# Tuning a minibinder against CheW

On CheW, a chemotaxis protein from Saccharospirillaceae, this 93-residue minibinder covers a surface rich in leucine, valine and proline, bordered by a pair of glutamates and a partly polar loop. The binder's first helix makes most of the initial contacts, with a small contribution from helix 4.

Target sequence: MAKQLSTQAATAQPTLLPTLLLPMQASQLLVPNVAMAELVAHQLPQRPAQSLPEWIQGFVQWRGESVPLVLYENYLGKRRGAESNDLRIAIMNSISDQYKGRFYGILIQGIPRMQKITEEELVTLAGVPSSGTLFEVDTPLGPADLPDLEALEAALGQALP

Starting binder: MSEEEEIRRKRLEILRKIYSPAKAIMEKYLGEEEARELRELLERDDDEAIDAFFERLYEKYPGLAGGLGPDAFRRNLEEVFEALYGIKVRRRR

A model of the two together, with the target as the first chain:
Amino acid sequence: MAKQLSTQAATAQPTLLPTLLLPMQASQLLVPNVAMAELVAHQLPQRPAQSLPEWIQGFVQWRGESVPLVLYENYLGKRRGAESNDLRIAIMNSISDQYKGRFYGILIQGIPRMQKITEEELVTLAGVPSSGTLFEVDTPLGPADLPDLEALEAALGQALP
Amino acid sequence: MSEEEEIRRKRLEILRKIYSPAKAIMEKYLGEEEARELRELLERDDDEAIDAFFERLYEKYPGLAGGLGPDAFRRNLEEVFEALYGIKVRRRR
Repeated sequence: MAKQLSTQAATAQPTLLPTLLLPMQASQLLVPNVAMAELVAHQLPQRPAQSLPEWIQGFVQWRGESVPLVLYENYLGKRRGAESNDLRIAIMNSISDQYKGRFYGILIQGIPRMQKITEEELVTLAGVPSSGTLFEVDTPLGPADLPDLEALEAALGQALP
Repeated sequence: MSEEEEIRRKRLEILRKIYSPAKAIMEKYLGEEEARELRELLERDDDEAIDAFFERLYEKYPGLAGGLGPDAFRRNLEEVFEALYGIKVRRRR
């Protein structure tokens, strides 16, 4: 280590966390910036040839690929209300091998906000989150849910073998 | 362990969970050897080699830079490497 900042540093600079807040119907999802490959305008998904779970609305075309469109609230077992006037699709980079595709979409309710967060700015909300959420946190831009993307992708893999 | 140390430990756990998807994405696109290569390039602060590394990465995976664009994605990934591996990037020559 060229510069040892272990205990010698007079000031440890806080690490800025480059994150996106994905607007959902009643919440925000907090993800690292690299988790979203692209933000695209809403498309009506193609009709599935076979039965899919309610939370997979269908498939959209993105850069010559057919990617599944996830209704994340339904994935968590929640009802969805009225859509916003500014629907978008967050094309997500898959993080695991459980889902065979490299990408999937999440239907979001507007344009994500970028937020760089220091360690000290993270405040956990009390309680044990539901199984689809790793943590509920308070951020400078409001409360957000940290999604369990690995679990979501496992569910995608089971639904789309 | 003091209350302050426990609070810091919990915050680090949350940070690791926030960055875990970023680490997984890196490993998916880079493989372990490519991630090691990028880490070494960042430690040596070789801007031209780092630029070339990302150019090759974006050519293989055109959607990877996404809505943030290539410069912001590279900067974010460098900060992720610093957080995960304790690397001080840039600066310093």

Each variant adds mutations to the baseline, the best design so far, and they are carried forward only if the variant replaces it. All structures, gains, losses and ties here are computed rather than measured.

## A22W and P62Y

Is there room for two aromatic rings? Binder A22, in helix 1, rests against target P32, while binder P62 sits in a loop without steady target contact.

The variant scores far below the baseline, and no reliable binding mode emerges. Tryptophan may crowd the interface, or losing proline may unsettle the loop.

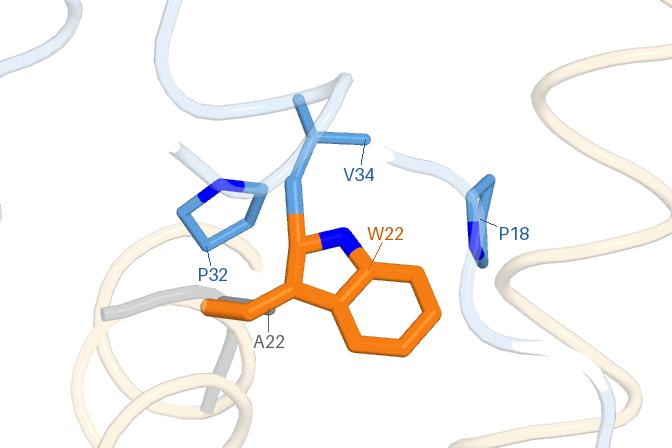
A22W beside target P18, P32 and V34, with the old side chain gray, the new one orange and target residues blue. Here and below, any dashes link polar atoms that lie close in one sampled model; the text follows the consensus of the predictions, so the two can differ.

## K88R

Does it matter which positive residue occupies binder position 88? This loop lysine has no lasting contact with CheW.

The mutation is predicted to be neutral, so the baseline stays. Arginine does not engage the target either, which probably explains the tie.

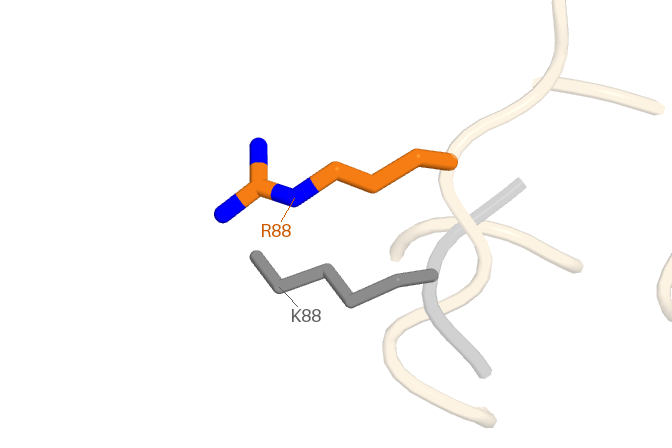
K88R, with the old binder overlaid on the new pose and no target residue close enough to draw.

## K10A, E79N and K88R

What if K88R comes with two shorter side chains? Binder K10 lies against target T124, and E79, in helix 4, grazes target P18 and K116.

The modelled interface deteriorates. None of the new residues holds a target contact, and binder R8 loses its salt bridge to target E119. Since K88R alone is neutral, suspicion falls on K10A, E79N or both.

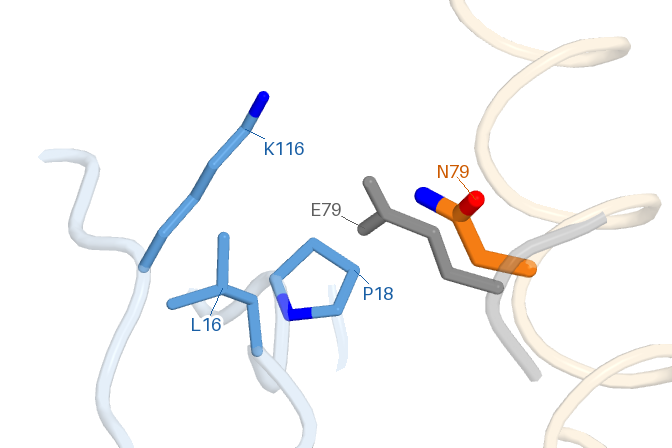
E79N with target L16, P18 and K116.

## E6R, R11I and P21A

How does helix 1 respond to moving an arginine and removing a proline? Binder E6 has no steady partner, R11 leans on target E119 and E120, and P21 meets target P32, I95 and L149.

This variant underperforms badly in silico and cannot be placed with confidence. Removing a positive charge beside two glutamates is a plausible cause, though it is not tested alone.

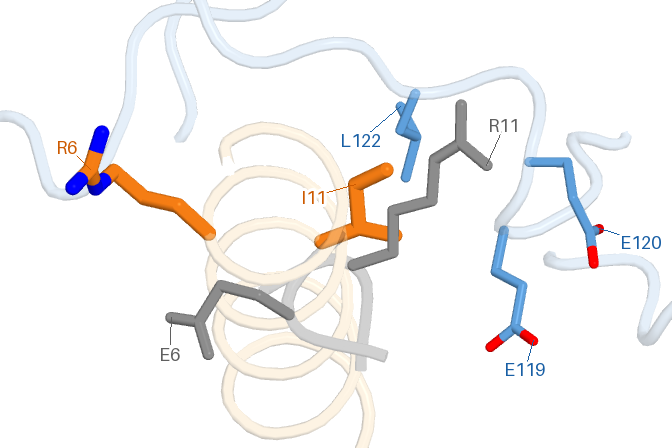
R11I and E6R with target E119, E120 and L122.

## A22V and F73Y

What do two small increases in size achieve? Binder A22 touches target P32, and F73, in helix 4, only brushes target V34.

Together they are predicted to be deleterious. Both new side chains reach V34 and the valine keeps P32, but the pose shifts and binder P21 loses P32. The branched valine may be nudging the helix out of place.

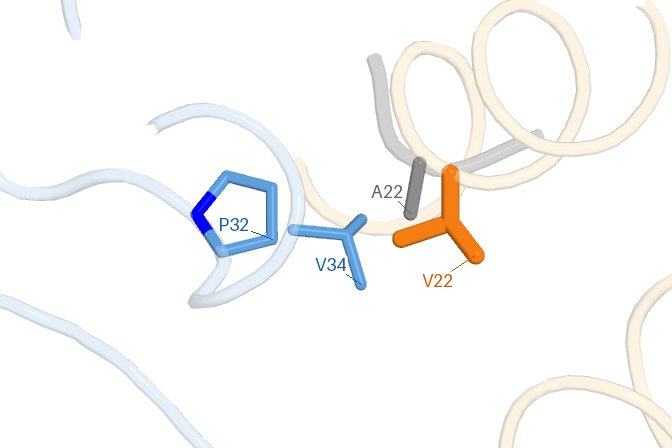
A22V beside target P32 and V34.

## K17Y, P21A and F73W

How does P21A fare alongside larger rings? Binder K17 lies on target L134 and F135, P21 meets target P32, I95 and L149, and F73 skims target V34.

The variant scores level with the baseline and is not kept. Binder Y17 contacts target L134 and L146 and hydrogen-bonds to the backbone of target P147, while W73 bonds to that of target V34. Binder A21 retains only glancing contacts, so gains and losses may cancel.

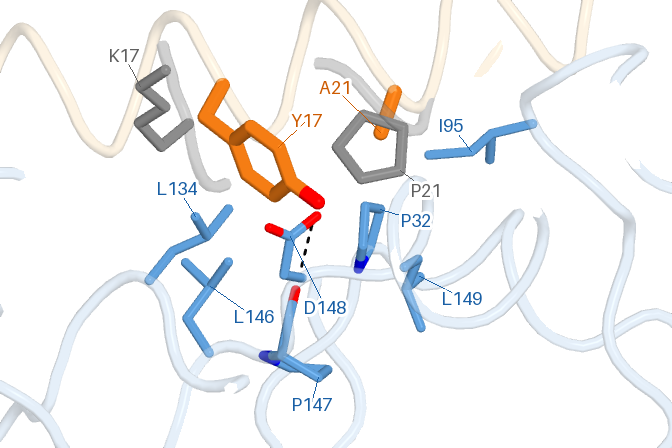
K17Y and P21A with target residues including P32, I95, L134, L146 and P147.

## E13Q, I14L and A22L

Does helix 1 accept a glutamine and two leucines? Binder E13 touches target F135, I14 nestles against target T124, F135 and V137, and A22 faces target P32.

The result scores far below the baseline, with no dependable pose. Crowding at position 22 would fit the tryptophan and valine variants, although reshaping the well-packed I14 could also contribute.

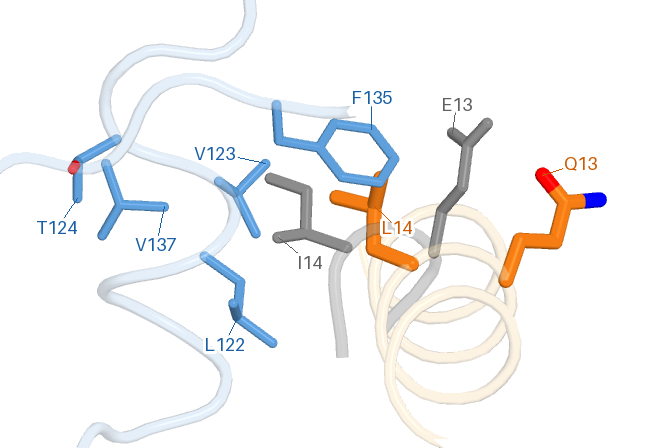
I14L and E13Q with target residues including T124, F135 and V137.

## P62A

What happens when only binder P62, the loop proline with no steady target contact, becomes alanine?

The mutation is predicted to be strongly deleterious, leaving the binder without a convincing placement. Direct contacts cannot explain this. Proline restricts the backbone and may hold the loop in a useful shape, which would also fit the P62Y variant.

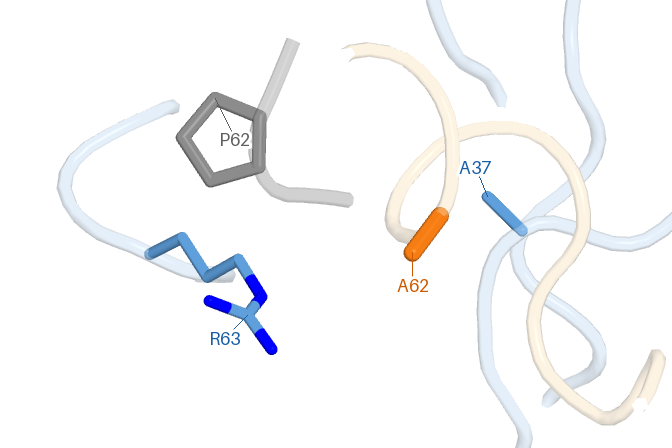
P62A, overlaid on the earlier design's pose, with target A37 and R63.

## Y29A and G63R

What follows from trimming a helix residue and extending a loop residue? Binder Y29 hydrogen-bonds to target N93, while G63 has no regular partner.

The pair underperforms in silico. The hydrogen bond disappears and the pose shifts. The new arginine reaches target W62 and F103 but sits near target R102, so charge repulsion may add to the cost of removing tyrosine.

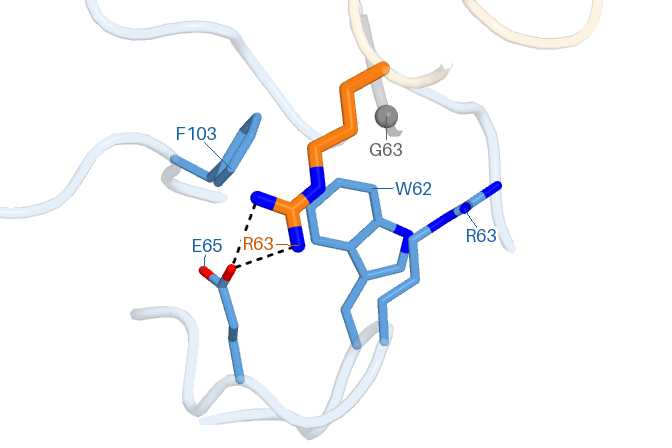
Binder G63R with target W62, R63, E65 and F103.

## E79L

How does leucine compare with glutamate at binder position 79, which only grazes target P18 and K116?

The modelled interface improves, and E79L enters the baseline. Leucine settles against target P18 and the pose shifts. The backbone of binder G63 gains a hydrogen bond to target N93, while binder L15 leaves target L17. A nonpolar side chain probably suits the proline ring better than glutamate or the asparagine tried earlier.

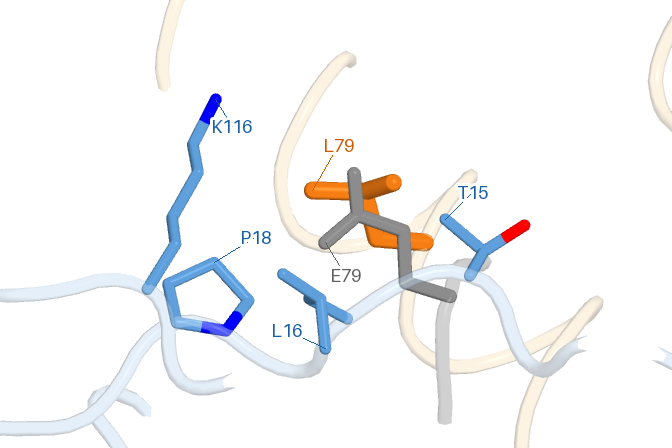
E79L with target T15, L16, P18 and K116.

## I18L and R75E

What comes of pairing an isomer swap with a charge reversal? Binder I18 now sits on target L30 and L146, and R75, in helix 4, makes no steady contact.

This variant scores above the baseline and replaces it. Binder L18 keeps both partners and adds target T19 and V31, while E75 just reaches target K116. Better hydrophobic fit, charge complementarity or both may be responsible.

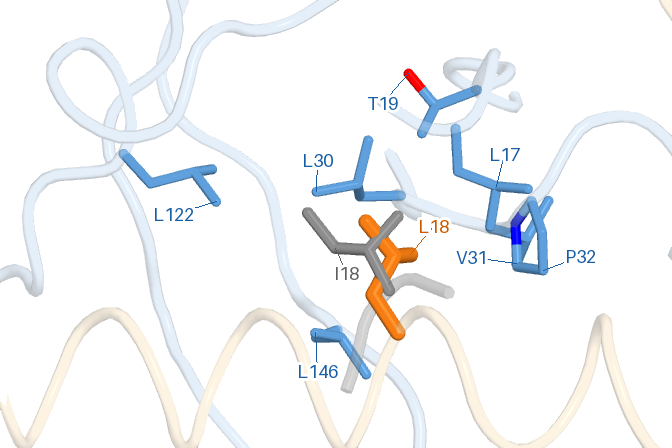
I18L with target residues including T19, L30, V31 and L146.

## R11D, E13H and M26K

Can the charges along helix 1 be rearranged? Binder R11 lies against target E119 and E120 and hydrogen-bonds to the target backbone at E120 and L122. Binder E13 touches target F135, and M26 skims target V34.

The modelled interface deteriorates sharply, and no trustworthy pose remains. Aspartate would probably repel the target glutamates, echoing the charge lost with R11I, but the other mutations may share the blame.

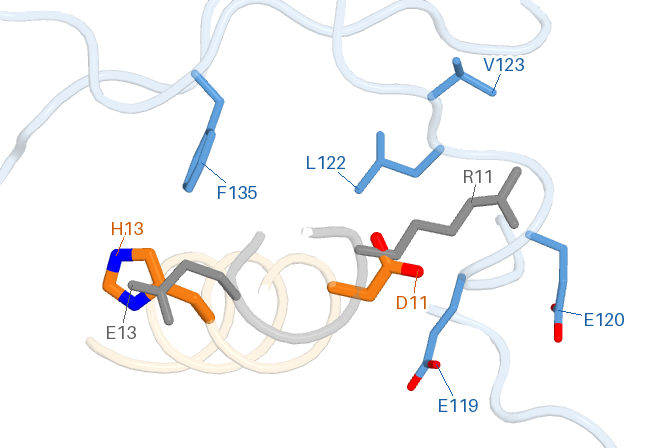
R11D and E13H with target residues including E119, E120, L122 and F135.

## R11K, Y19L and V80T

What about lysine in place of binder R11 beside those glutamates, with two mutations elsewhere? Binder Y19 rests on target L17 and hydrogen-bonds to its backbone, and V80 touches target L17 and P18.

The combination is predicted to be beneficial, and all three join the baseline. Binder K11 preserves the positive charge and the bond to the backbone of target E120, while L19 and T80 both contact target L17. Several interactions disappear, including the tyrosine's hydrogen bond, so the contacts do not readily explain the gain.

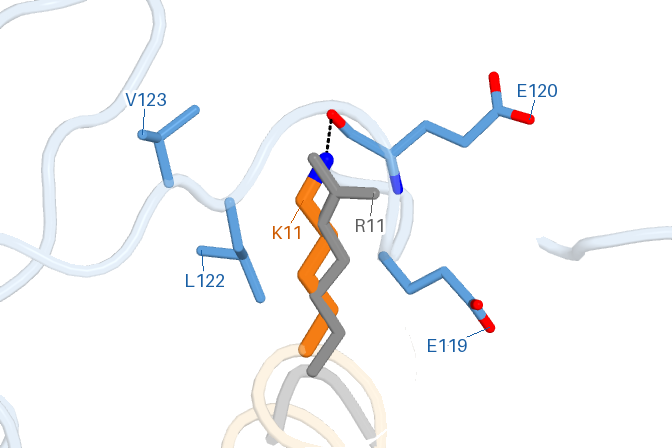
R11K with target E119, E120, L122 and V123.

## K17E and G63Q

Does another charge reversal, joined by a loop glutamine, make a difference? Binder K17 lies on target L134 and F135, and G63 bonds to target N93 through its backbone.

The variant ties in silico, leaving the baseline unchanged. Binder E17 keeps the same partners, suggesting that charge matters little there. Binder Q63 retains the backbone bond and packs against target N93 and F103, but binder Y29 loses its hold on N93, perhaps an even trade.

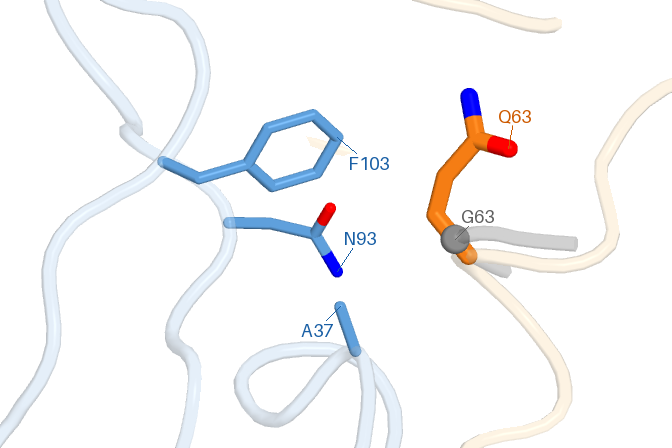
G63Q with target A37, N93 and F103.

## A22V, Y29H and G63M

How do these three positions behave when changed together? Binder A22 touches target P32, while Y29 and the backbone of G63 both hydrogen-bond to target N93.

The trio scores below the baseline. Binder V22 adds target L17 and V34, and M63 packs against target N93 and F103, but H29 scarcely reaches N93. Binder L64 and T80 also lose contacts. Bulk at position 22 and removal of the tyrosine are both plausible costs.

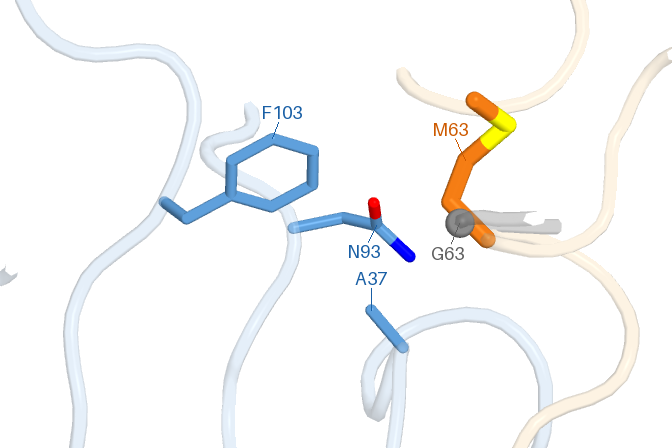
G63M with target A37, N93 and F103.

## G66F

Can a ring replace binder G66, a loop glycine whose backbone hydrogen-bonds to that of target A37?

The variant underperforms by a wide margin in silico. Phenylalanine contacts target E38, W62 and R63, but the backbone bond is gone and binder L64 leaves target V34. Glycine probably permits a close approach that added packing cannot replace.

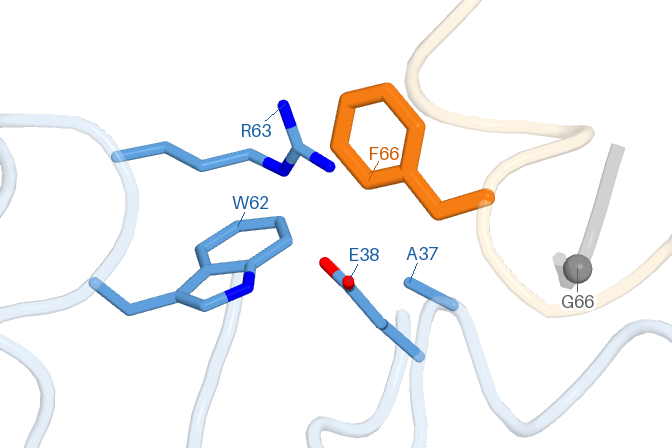
G66F, with the old binder overlaid on the new pose, near target A37, E38, W62 and R63.

## The resulting design

The best design carries R11K, I18L, Y19L, R75E, E79L and V80T. It scores far above the starting binder, and its interface is predicted with confidence.

Final sequence: MSEEEEIRRKKLEILRKLLSPAKAIMEKYLGEEEARELRELLERDDDEAIDAFFERLYEKYPGLAGGLGPDAFRENLELTFEALYGIKVRRRR

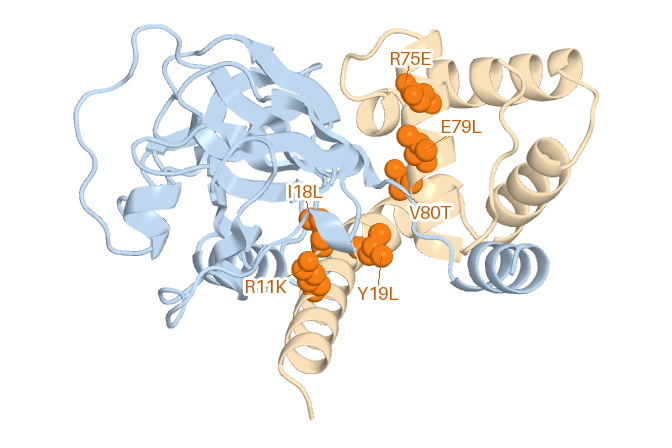
The final complex, with CheW pale blue, the binder pale orange and side chains that differ from the start as orange spheres.

## What CheW wants from a binder

The predictions favor a hydrophobic stripe along helix 1. Binder I14 lies against target F135 and V137, L18 and L19 cover the patch around target L17, and I25 meets target V34 and I95. At one end, a positive residue at binder position 11 appears to suit target E119 and E120. At the other, binder K28 and Y29 hydrogen-bond to target S94 and N93.

On helix 4, the models favor leucine at position 79 against target P18, the only gain traced to a single mutation. Binder E75 forms a salt bridge with target K116 in the final model, although its separate value is untested.

The predictions also favor keeping binder P62 and G66, since a lone substitution at either is very costly. Every variant that enlarges A22, replaces Y29 or removes the positive charge at position 11 scores lower too. Those mutations always come with others, so the evidence is less direct, but they look best avoided.